# Nanobody replacements against ferrous iron transport protein A

The target was ferrous iron transport protein A from Clostridia.

Target sequence: MPLSMVNAGQEVILKKINWGPKMKKRLQDMGLTPGVKLSVISSNTNGAFIINVRGSRLVLGGVVTQQILVDVA

Starting nanobody, numbered sequentially along the chain: QVQLQESGGGLVQAGGSLRLSCTASGRTSSIFLMGWFRQAPGKDREFVAAIVWSSGLTDNAGSVKGRFTISRDNAKNTVYLQMNSLKPEDTAVYYCAADTDDIVRLGNDLEYWGQGTQVTVSS

The two are predicted to dock like this:
Amino acid sequence: MPLSMVNAGQEVILKKINWGPKMKKRLQDMGLTPGVKLSVISSNTNGAFIINVRGSRLVLGGVVTQQILVDVA
Amino acid sequence: QVQLQESGGGLVQAGGSLRLSCTASGRTSSIFLMGWFRQAPGKDREFVAAIVWSSGLTDNAGSVKGRFTISRDNAKNTVYLQMNSLKPEDTAVYYCAADTDDIVRLGNDLEYWGQGTQVTVSS
Repeated sequence: MPLSMVNAGQEVILKKINWGPKMKKRLQDMGLTPGVKLSVISSNTNGAFIINVRGSRLVLGGVVTQQILVDVA
Repeated sequence: QVQLQESGGGLVQAGGSLRLSCTASGRTSSIFLMGWFRQAPGKDREFVAAIVWSSGLTDNAGSVKGRFTISRDNAKNTVYLQMNSLKPEDTAVYYCAADTDDIVRLGNDLEYWGQGTQVTVSS
């Protein structure tokens, strides 16, 4: 399911990134690689997400999270 | 293109409260996120709190959770850090930071930084 649909407090596993090569590389360079665990720290209906991945906090705009596919951990 | 000015630092007794302010000027419509970081003497600058500008979504570092609250006033282009139950360990220079990118790692590489304001908590 899209990361944009994940509730705060949930832990998920990154499945794939449905973005073009430049955005995909950028997200992967920040630690968003297939199979990584991430947790949603905060989110709202406006779509912005604060997540923890590999010990770092990332803030992602709502458009970004719509094309990041995850599975339940 | 974005300038940040902190205010509200000072000397306060342990257990006391203080509110920091940070006002943004320049191309403020491009701001995605604002936040607070702090640096104690001899230590690395560390994350304190952040707020996503358009949505009001917030996050706090674990060490200040329940004691510090970040908030904003969109009309004034200002973010606040309400610091309650202050401890001597909170003594540091507090920096306002901002970023215009909608993919941000909350670390020392944010785009824009203020000059810092000293907070000193005495026993």

All structures and binding changes here were predicted by computation, and none was checked by measurement.

## V52->G and L106->I

In the starting design, the first reference, binder V52 in CDR2 packed on target A48. Binder L106 in CDR3 lay against target R57 and V59, with a backbone hydrogen bond to R57.

With both replaced, the modelled interaction got weaker. I106 kept leucine's contacts, but G52 made no lasting contact, and binder S55 loosened its hold on target N44 and N46. Losing the valine side chain may have left CDR2 less supported.

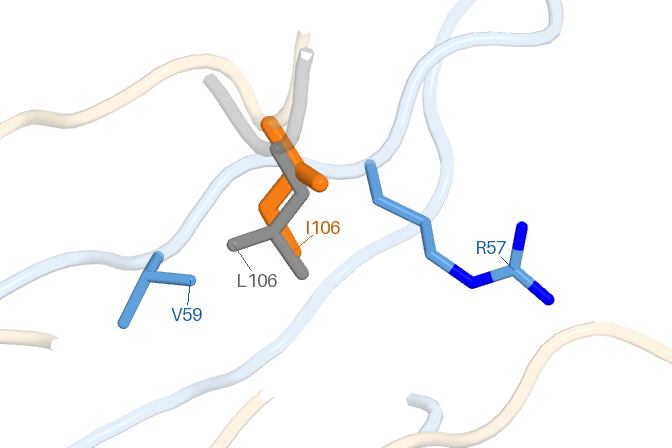
L106->I beside target R57 and V59, with the old side chain gray, the new one orange and target residues blue. Dashes in these pictures mark polar contacts in a single prediction; the text follows the consensus of the predictions, so the two can differ.

## D101->S and L106->F

Binder D101 in CDR3 formed a salt bridge with target R26, while L106 covered target R57 and V59.

The pair was predicted to be harmful. S101 offered R26 only a hydrogen bond, and F106 kept the same partners as leucine. Either the lost charge or the bulkier ring could have been responsible.

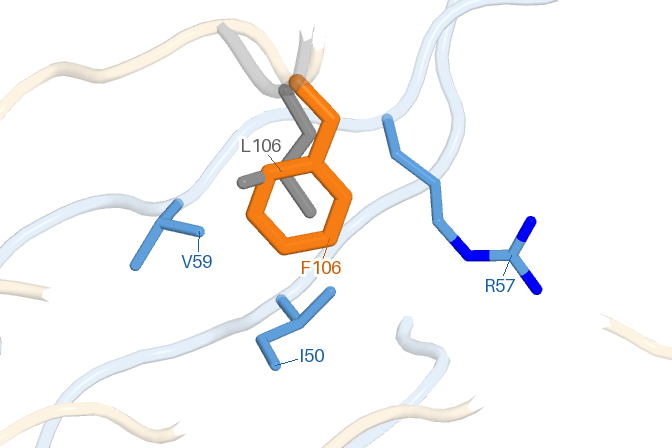
L106->F with target I50, R57 and V59.

## L33->K, S55->T and L106->F

Binder L33 in CDR1 shared target V59 with L106. Binder S55 in CDR2 hydrogen-bonded to target N44 and touched N46.

This mutant was computed to be strongly unfavorable and had no reliable binding pose. A charge beside nonpolar V59 was a plausible cause, though no replacement could be singled out.

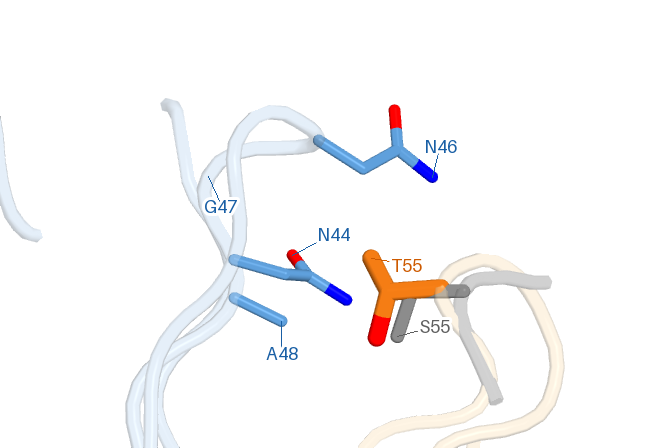
S55->T, laid onto the reference pose, near target N44, N46, G47 and A48.

## G107->Y

Binder G107 in CDR3 had no persistent target contact.

Tyrosine weakened the modelled interaction. It found no steady partner, and the binder's framework F47 lost contact with target R57. The loop may have needed glycine's backbone freedom.

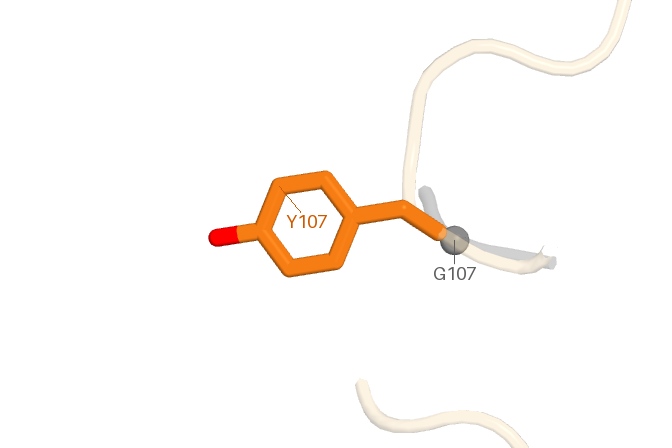
G107->Y, with no target residue near enough to draw.

## D59->E and D102->Q

Binder D59 in CDR2 packed on target I50 and R57 and formed a salt bridge with the latter. Binder D102 in CDR3 made a backbone hydrogen bond with target G61.

Together the replacements were predicted to be neutral. E59 preserved the salt bridge, and Q102 kept the backbone bond while packing on G61. Some CDR2 contacts with target S42, N44 and N46 disappeared without evident net cost.

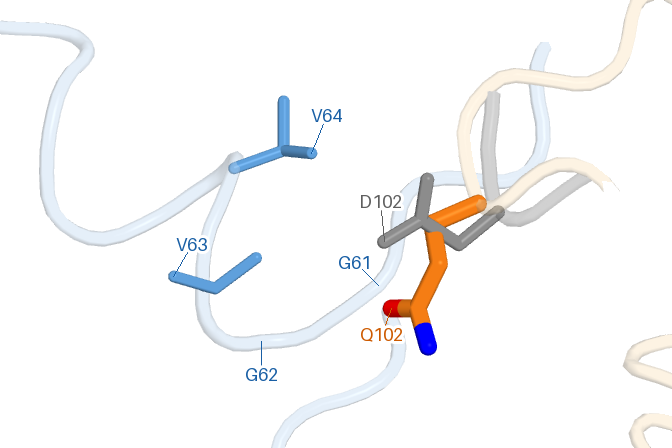
D102->Q near target G61, G62, V63 and V64.

## L33->R, S55->E and L106->A

Binder L33 and L106 both rested on target V59, and binder S55 bonded to target N44.

The combination was predicted to be highly deleterious, and no dependable pose emerged. Trading one leucine for a charge and shortening the other probably deprived V59 of nonpolar cover, although E55 may also have contributed.

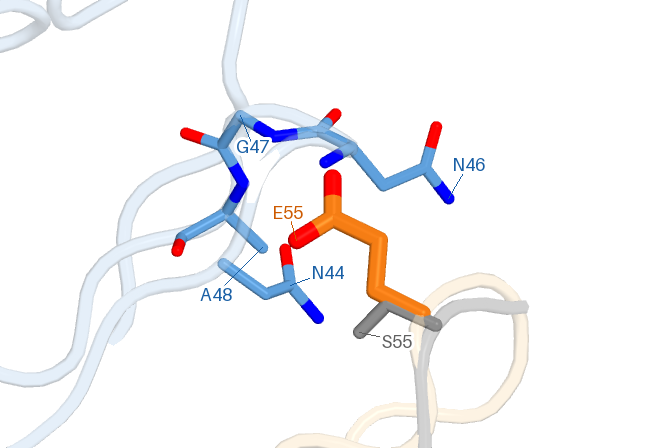
S55->E, placed on the reference pose, with target N44, N46, G47 and A48.

## F32->Y and D101->N

Binder F32 in CDR1 packed on target V59 and G61, and binder D101 paired with target R26.

The modelled interaction was essentially unchanged. Y32 only grazed target A48 and V59 through G61, while N101 hydrogen-bonded to R26. A neutral polar partner apparently sufficed for that arginine.

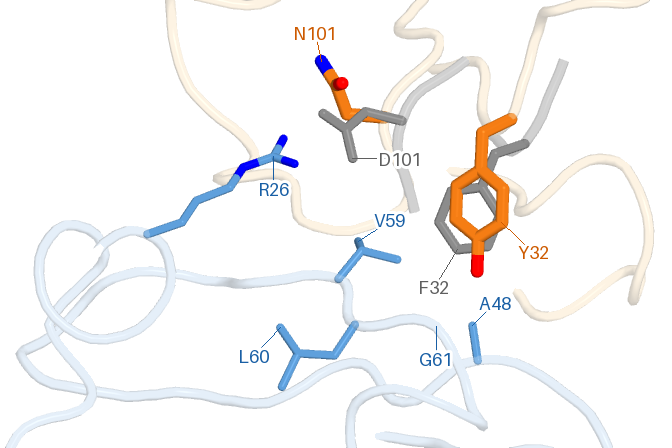
F32->Y and D101->N with target R26, A48, V59, L60 and G61.

## D101->L and L106->K

Binder D101 supplied the salt bridge to target R26, and L106 packed on target R57 and V59.

The modelled interaction became much weaker, with no trustworthy pose. Leucine cannot hydrogen-bond through its side chain, and lysine would bring positive charge near R57, so either could have hurt.

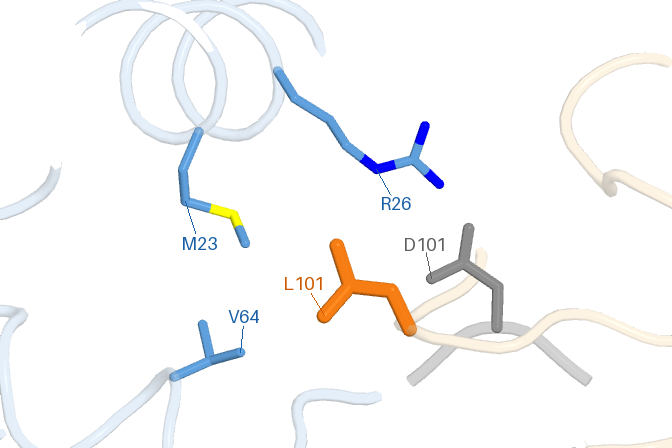
D101->L near target M23, R26 and V64.

## L33->Y, I103->S and V104->I

Binder I103 in CDR3 nestled among target M23, R26, L27, M30, L60 and V64. Binder V104 made a backbone hydrogen bond with target V59, which binder L33 also touched.

This mutant was computed to be very unfavorable and could not be placed reliably. Small, polar serine would fill that largely hydrophobic pocket poorly, but its effect was not isolated.

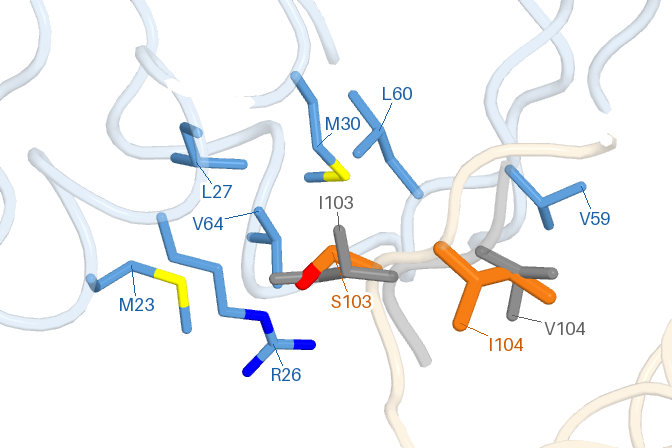
I103->S and V104->I with target M23, R26, L27, M30, V59, L60 and V64.

## D102->L

Binder D102 engaged target G61 through its backbone.

Leucine was predicted to be harmless. It retained that bond and added packing on G61, while binder contacts with target N44, N46 and R57 thinned elsewhere. A bond between backbones can survive varied side chains, which probably explained the tolerance.

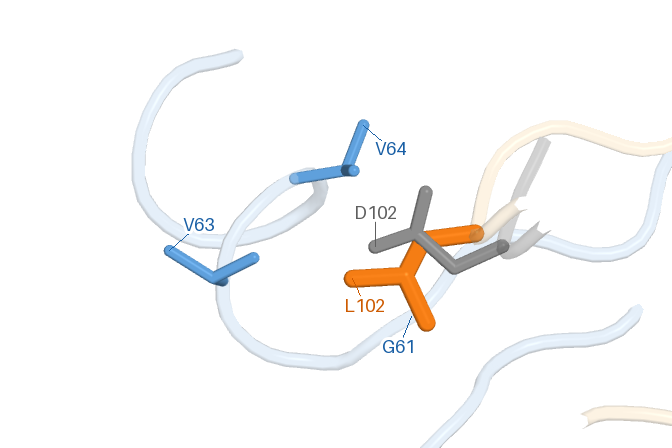
D102->L beside target G61, V63 and V64.

## L106->K

Binder L106, lying on target R57 and V59, was now replaced alone.

Lysine was predicted to be severely harmful, leaving no credible pose. Its charge probably suited neither positive R57 nor nonpolar V59. This replacement was enough to account for the earlier result with D101->L, so the effect of L101 remained unknown.

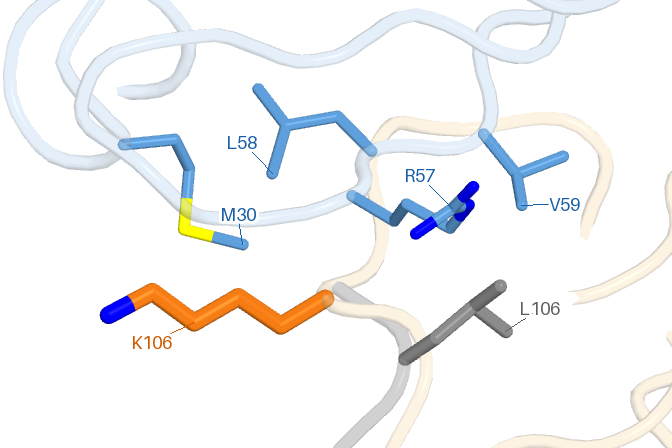
L106->K with target M30, R57, L58 and V59.

## D101->N and I103->F

Binder D101 paired with target R26, next to I103 in the hydrophobic pocket.

The computed effect was neutral. N101 again hydrogen-bonded to R26, and F103 kept all of isoleucine's partners except target L60. The pocket seemed able to accommodate a larger nonpolar group.

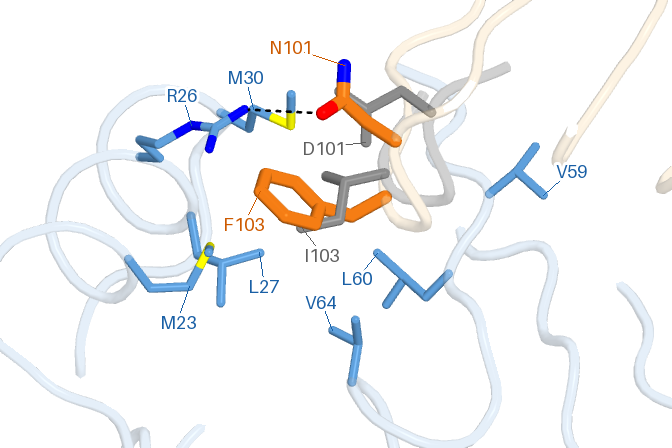
I103->F and D101->N with target M23, R26, L27, M30, V59, L60 and V64.

## L57->E

Binder L57 in CDR2 lay across target S42, S43, N44, A48, F49 and I50.

The modelled interaction got stronger, and this mutant became the reference. E57 kept most of the packing and added hydrogen bonds to the target's N44 side chain and the backbone of N44 and A48, while binder S55 gave up some contacts. Glutamate probably satisfied polar groups that leucine could only cover.

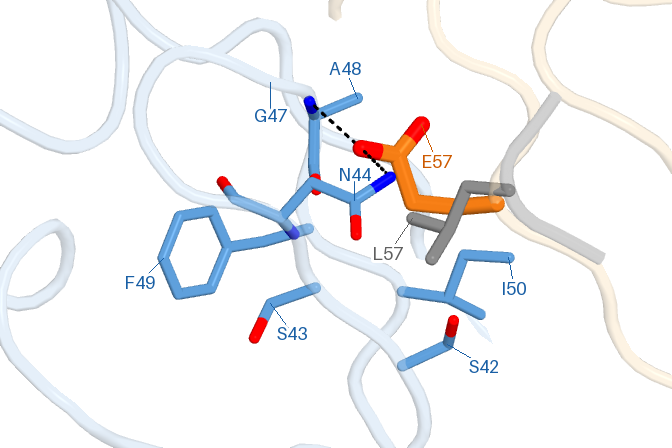
L57->E with target S42, S43, N44, G47, A48, F49 and I50.

## I103->L

In the new reference, binder I103 still occupied the pocket around target L27 and M30.

Leucine was predicted to be neutral and was not carried forward. It touched target R26, L27, M30 and L60 but no longer M23 or V64. Hydrophobic bulk appeared to matter more than exact branching.

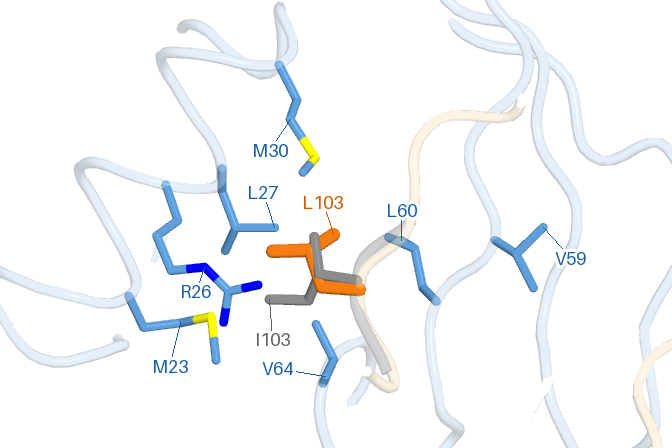
I103->L among target M23, R26, L27, M30, V59, L60 and V64.

## S55->T and D59->N

Binder S55 retained a backbone hydrogen bond to target N44. Binder D59 packed on target I41, I50 and R57 and formed its salt bridge with R57.

The pair was computed to be strongly unfavorable. T55 touched target G47 instead of N44, N59 made a hydrogen bond in place of the salt bridge, and binder E57 lost packing on target S42, S43 and I50. Lost charge or added branching may have unsettled CDR2.

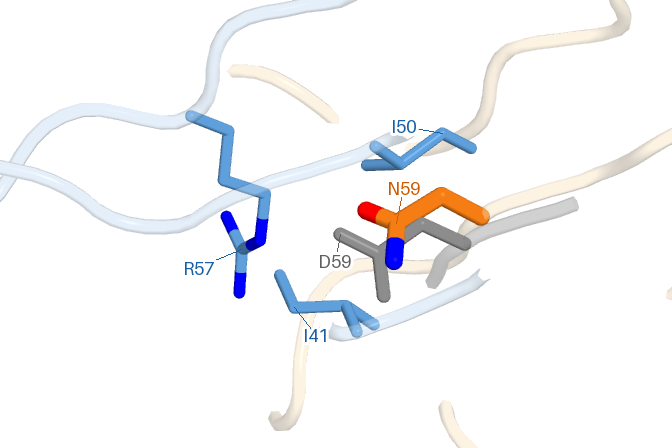
D59->N with target I41, I50 and R57.

## E57->Q and T58->A

Binder E57 hydrogen-bonded to target N44 and A48, whereas neighboring T58 by now only brushed target S42 and I50.

These replacements were predicted to be beneficial, giving a new reference. Q57 kept the bond to the A48 backbone and bonded to S42 instead of N44, while A58 hardly reached I50. An amide both donates and accepts hydrogen bonds, which may have suited this patch, but the replacements were not separated.

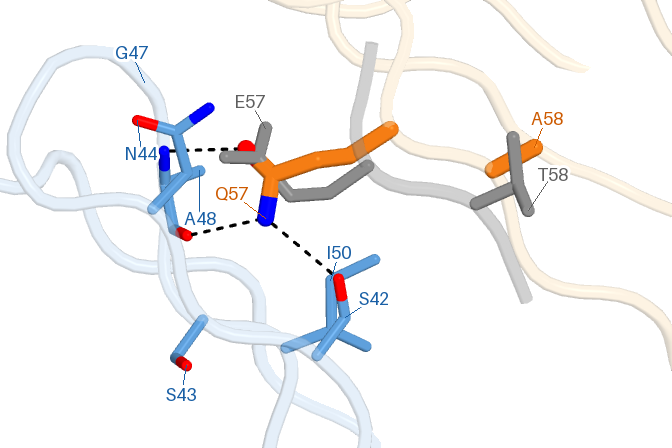
E57->Q and T58->A with target S42, S43, N44, G47, A48 and I50.

## A58->T, D102->I and I103->L

Binder A58 skimmed target I50, binder D102 bonded to the backbone of target G61, and binder I103 filled the pocket.

The mutant was computed to be favorable and became the reference, with threonine restored at 58. T58 remained marginal. I102 kept the backbone bond and reached target V64, L103 packed on target M23, R26, L27, M30 and V64, and binder R105 gained contact with M30. Broader nonpolar packing was a likely reason, though no single replacement could be credited.

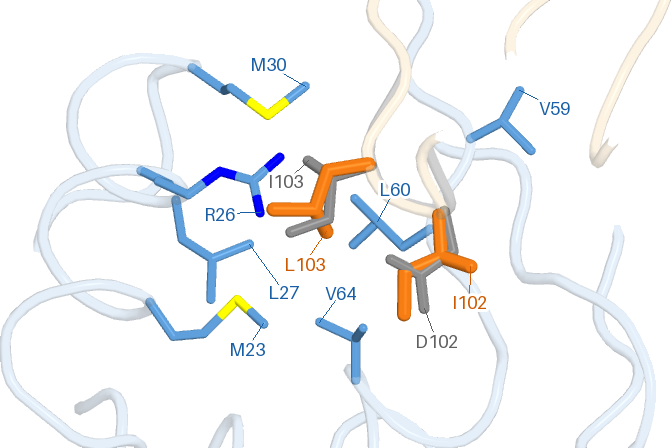
I103->L and D102->I with target M23, R26, L27, M30, V59, L60 and V64.

## F32->L

Binder F32 now spanned target A48, V59 and G61.

With leucine the modelled interaction got far weaker, so the reference stood. L32 reached only V59, and binder Q57 lost its hold on A48, despite some new contacts elsewhere. Since tyrosine had been tolerated in an earlier mutant, this position probably needed a broad aromatic ring.

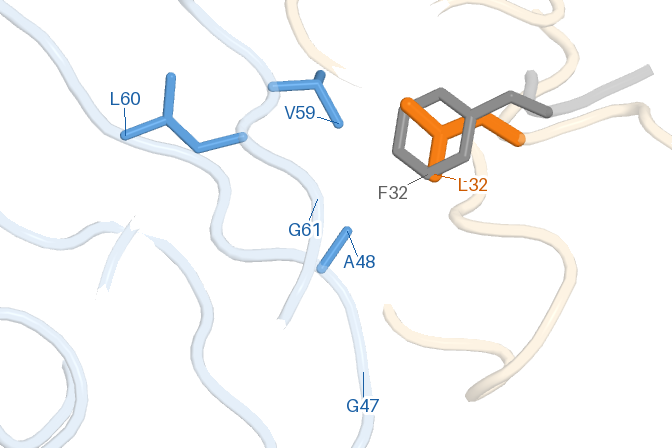
F32->L with target G47, A48, V59, L60 and G61.

## The resulting design

The best design differed from the start by L57->Q, D102->I and I103->L. It was predicted to bind far more strongly, with a confidently modelled interface.

Final sequence: QVQLQESGGGLVQAGGSLRLSCTASGRTSSIFLMGWFRQAPGKDREFVAAIVWSSGQTDNAGSVKGRFTISRDNAKNTVYLQMNSLKPEDTAVYYCAADTDILVRLGNDLEYWGQGTQVTVSS

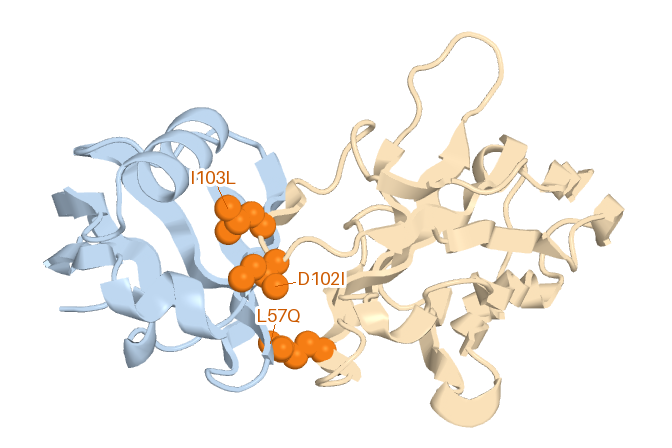
The whole final complex, with the target pale blue, the binder pale orange and side chains differing from the start as orange spheres.

## What the predictions favored

The predictions favored a CDR3 running along the target's R57 to G61 strand, held by backbone hydrogen bonds from binder positions 102, 104 and 106. They favored a sizeable hydrophobic residue at binder 103 for the pocket around target M23, L27, M30 and V64, and leucine at binder 106. Binder 102 accepted varied side chains, with isoleucine in the best design.

Elsewhere on the binder, they favored an aromatic ring at 32, glutamine or glutamate at 57 for the target's S42 to A48 region, an acid at 59 facing target R57, and aspartate or asparagine at 101 facing target R26.

The clearest replacements to avoid were lysine at binder 106, leucine at 32 and tyrosine at 107. Glycine at 52, serine at 103 and replacements of L33 or S55 also appeared only in mutants with weaker predicted binding, but always alongside other changes.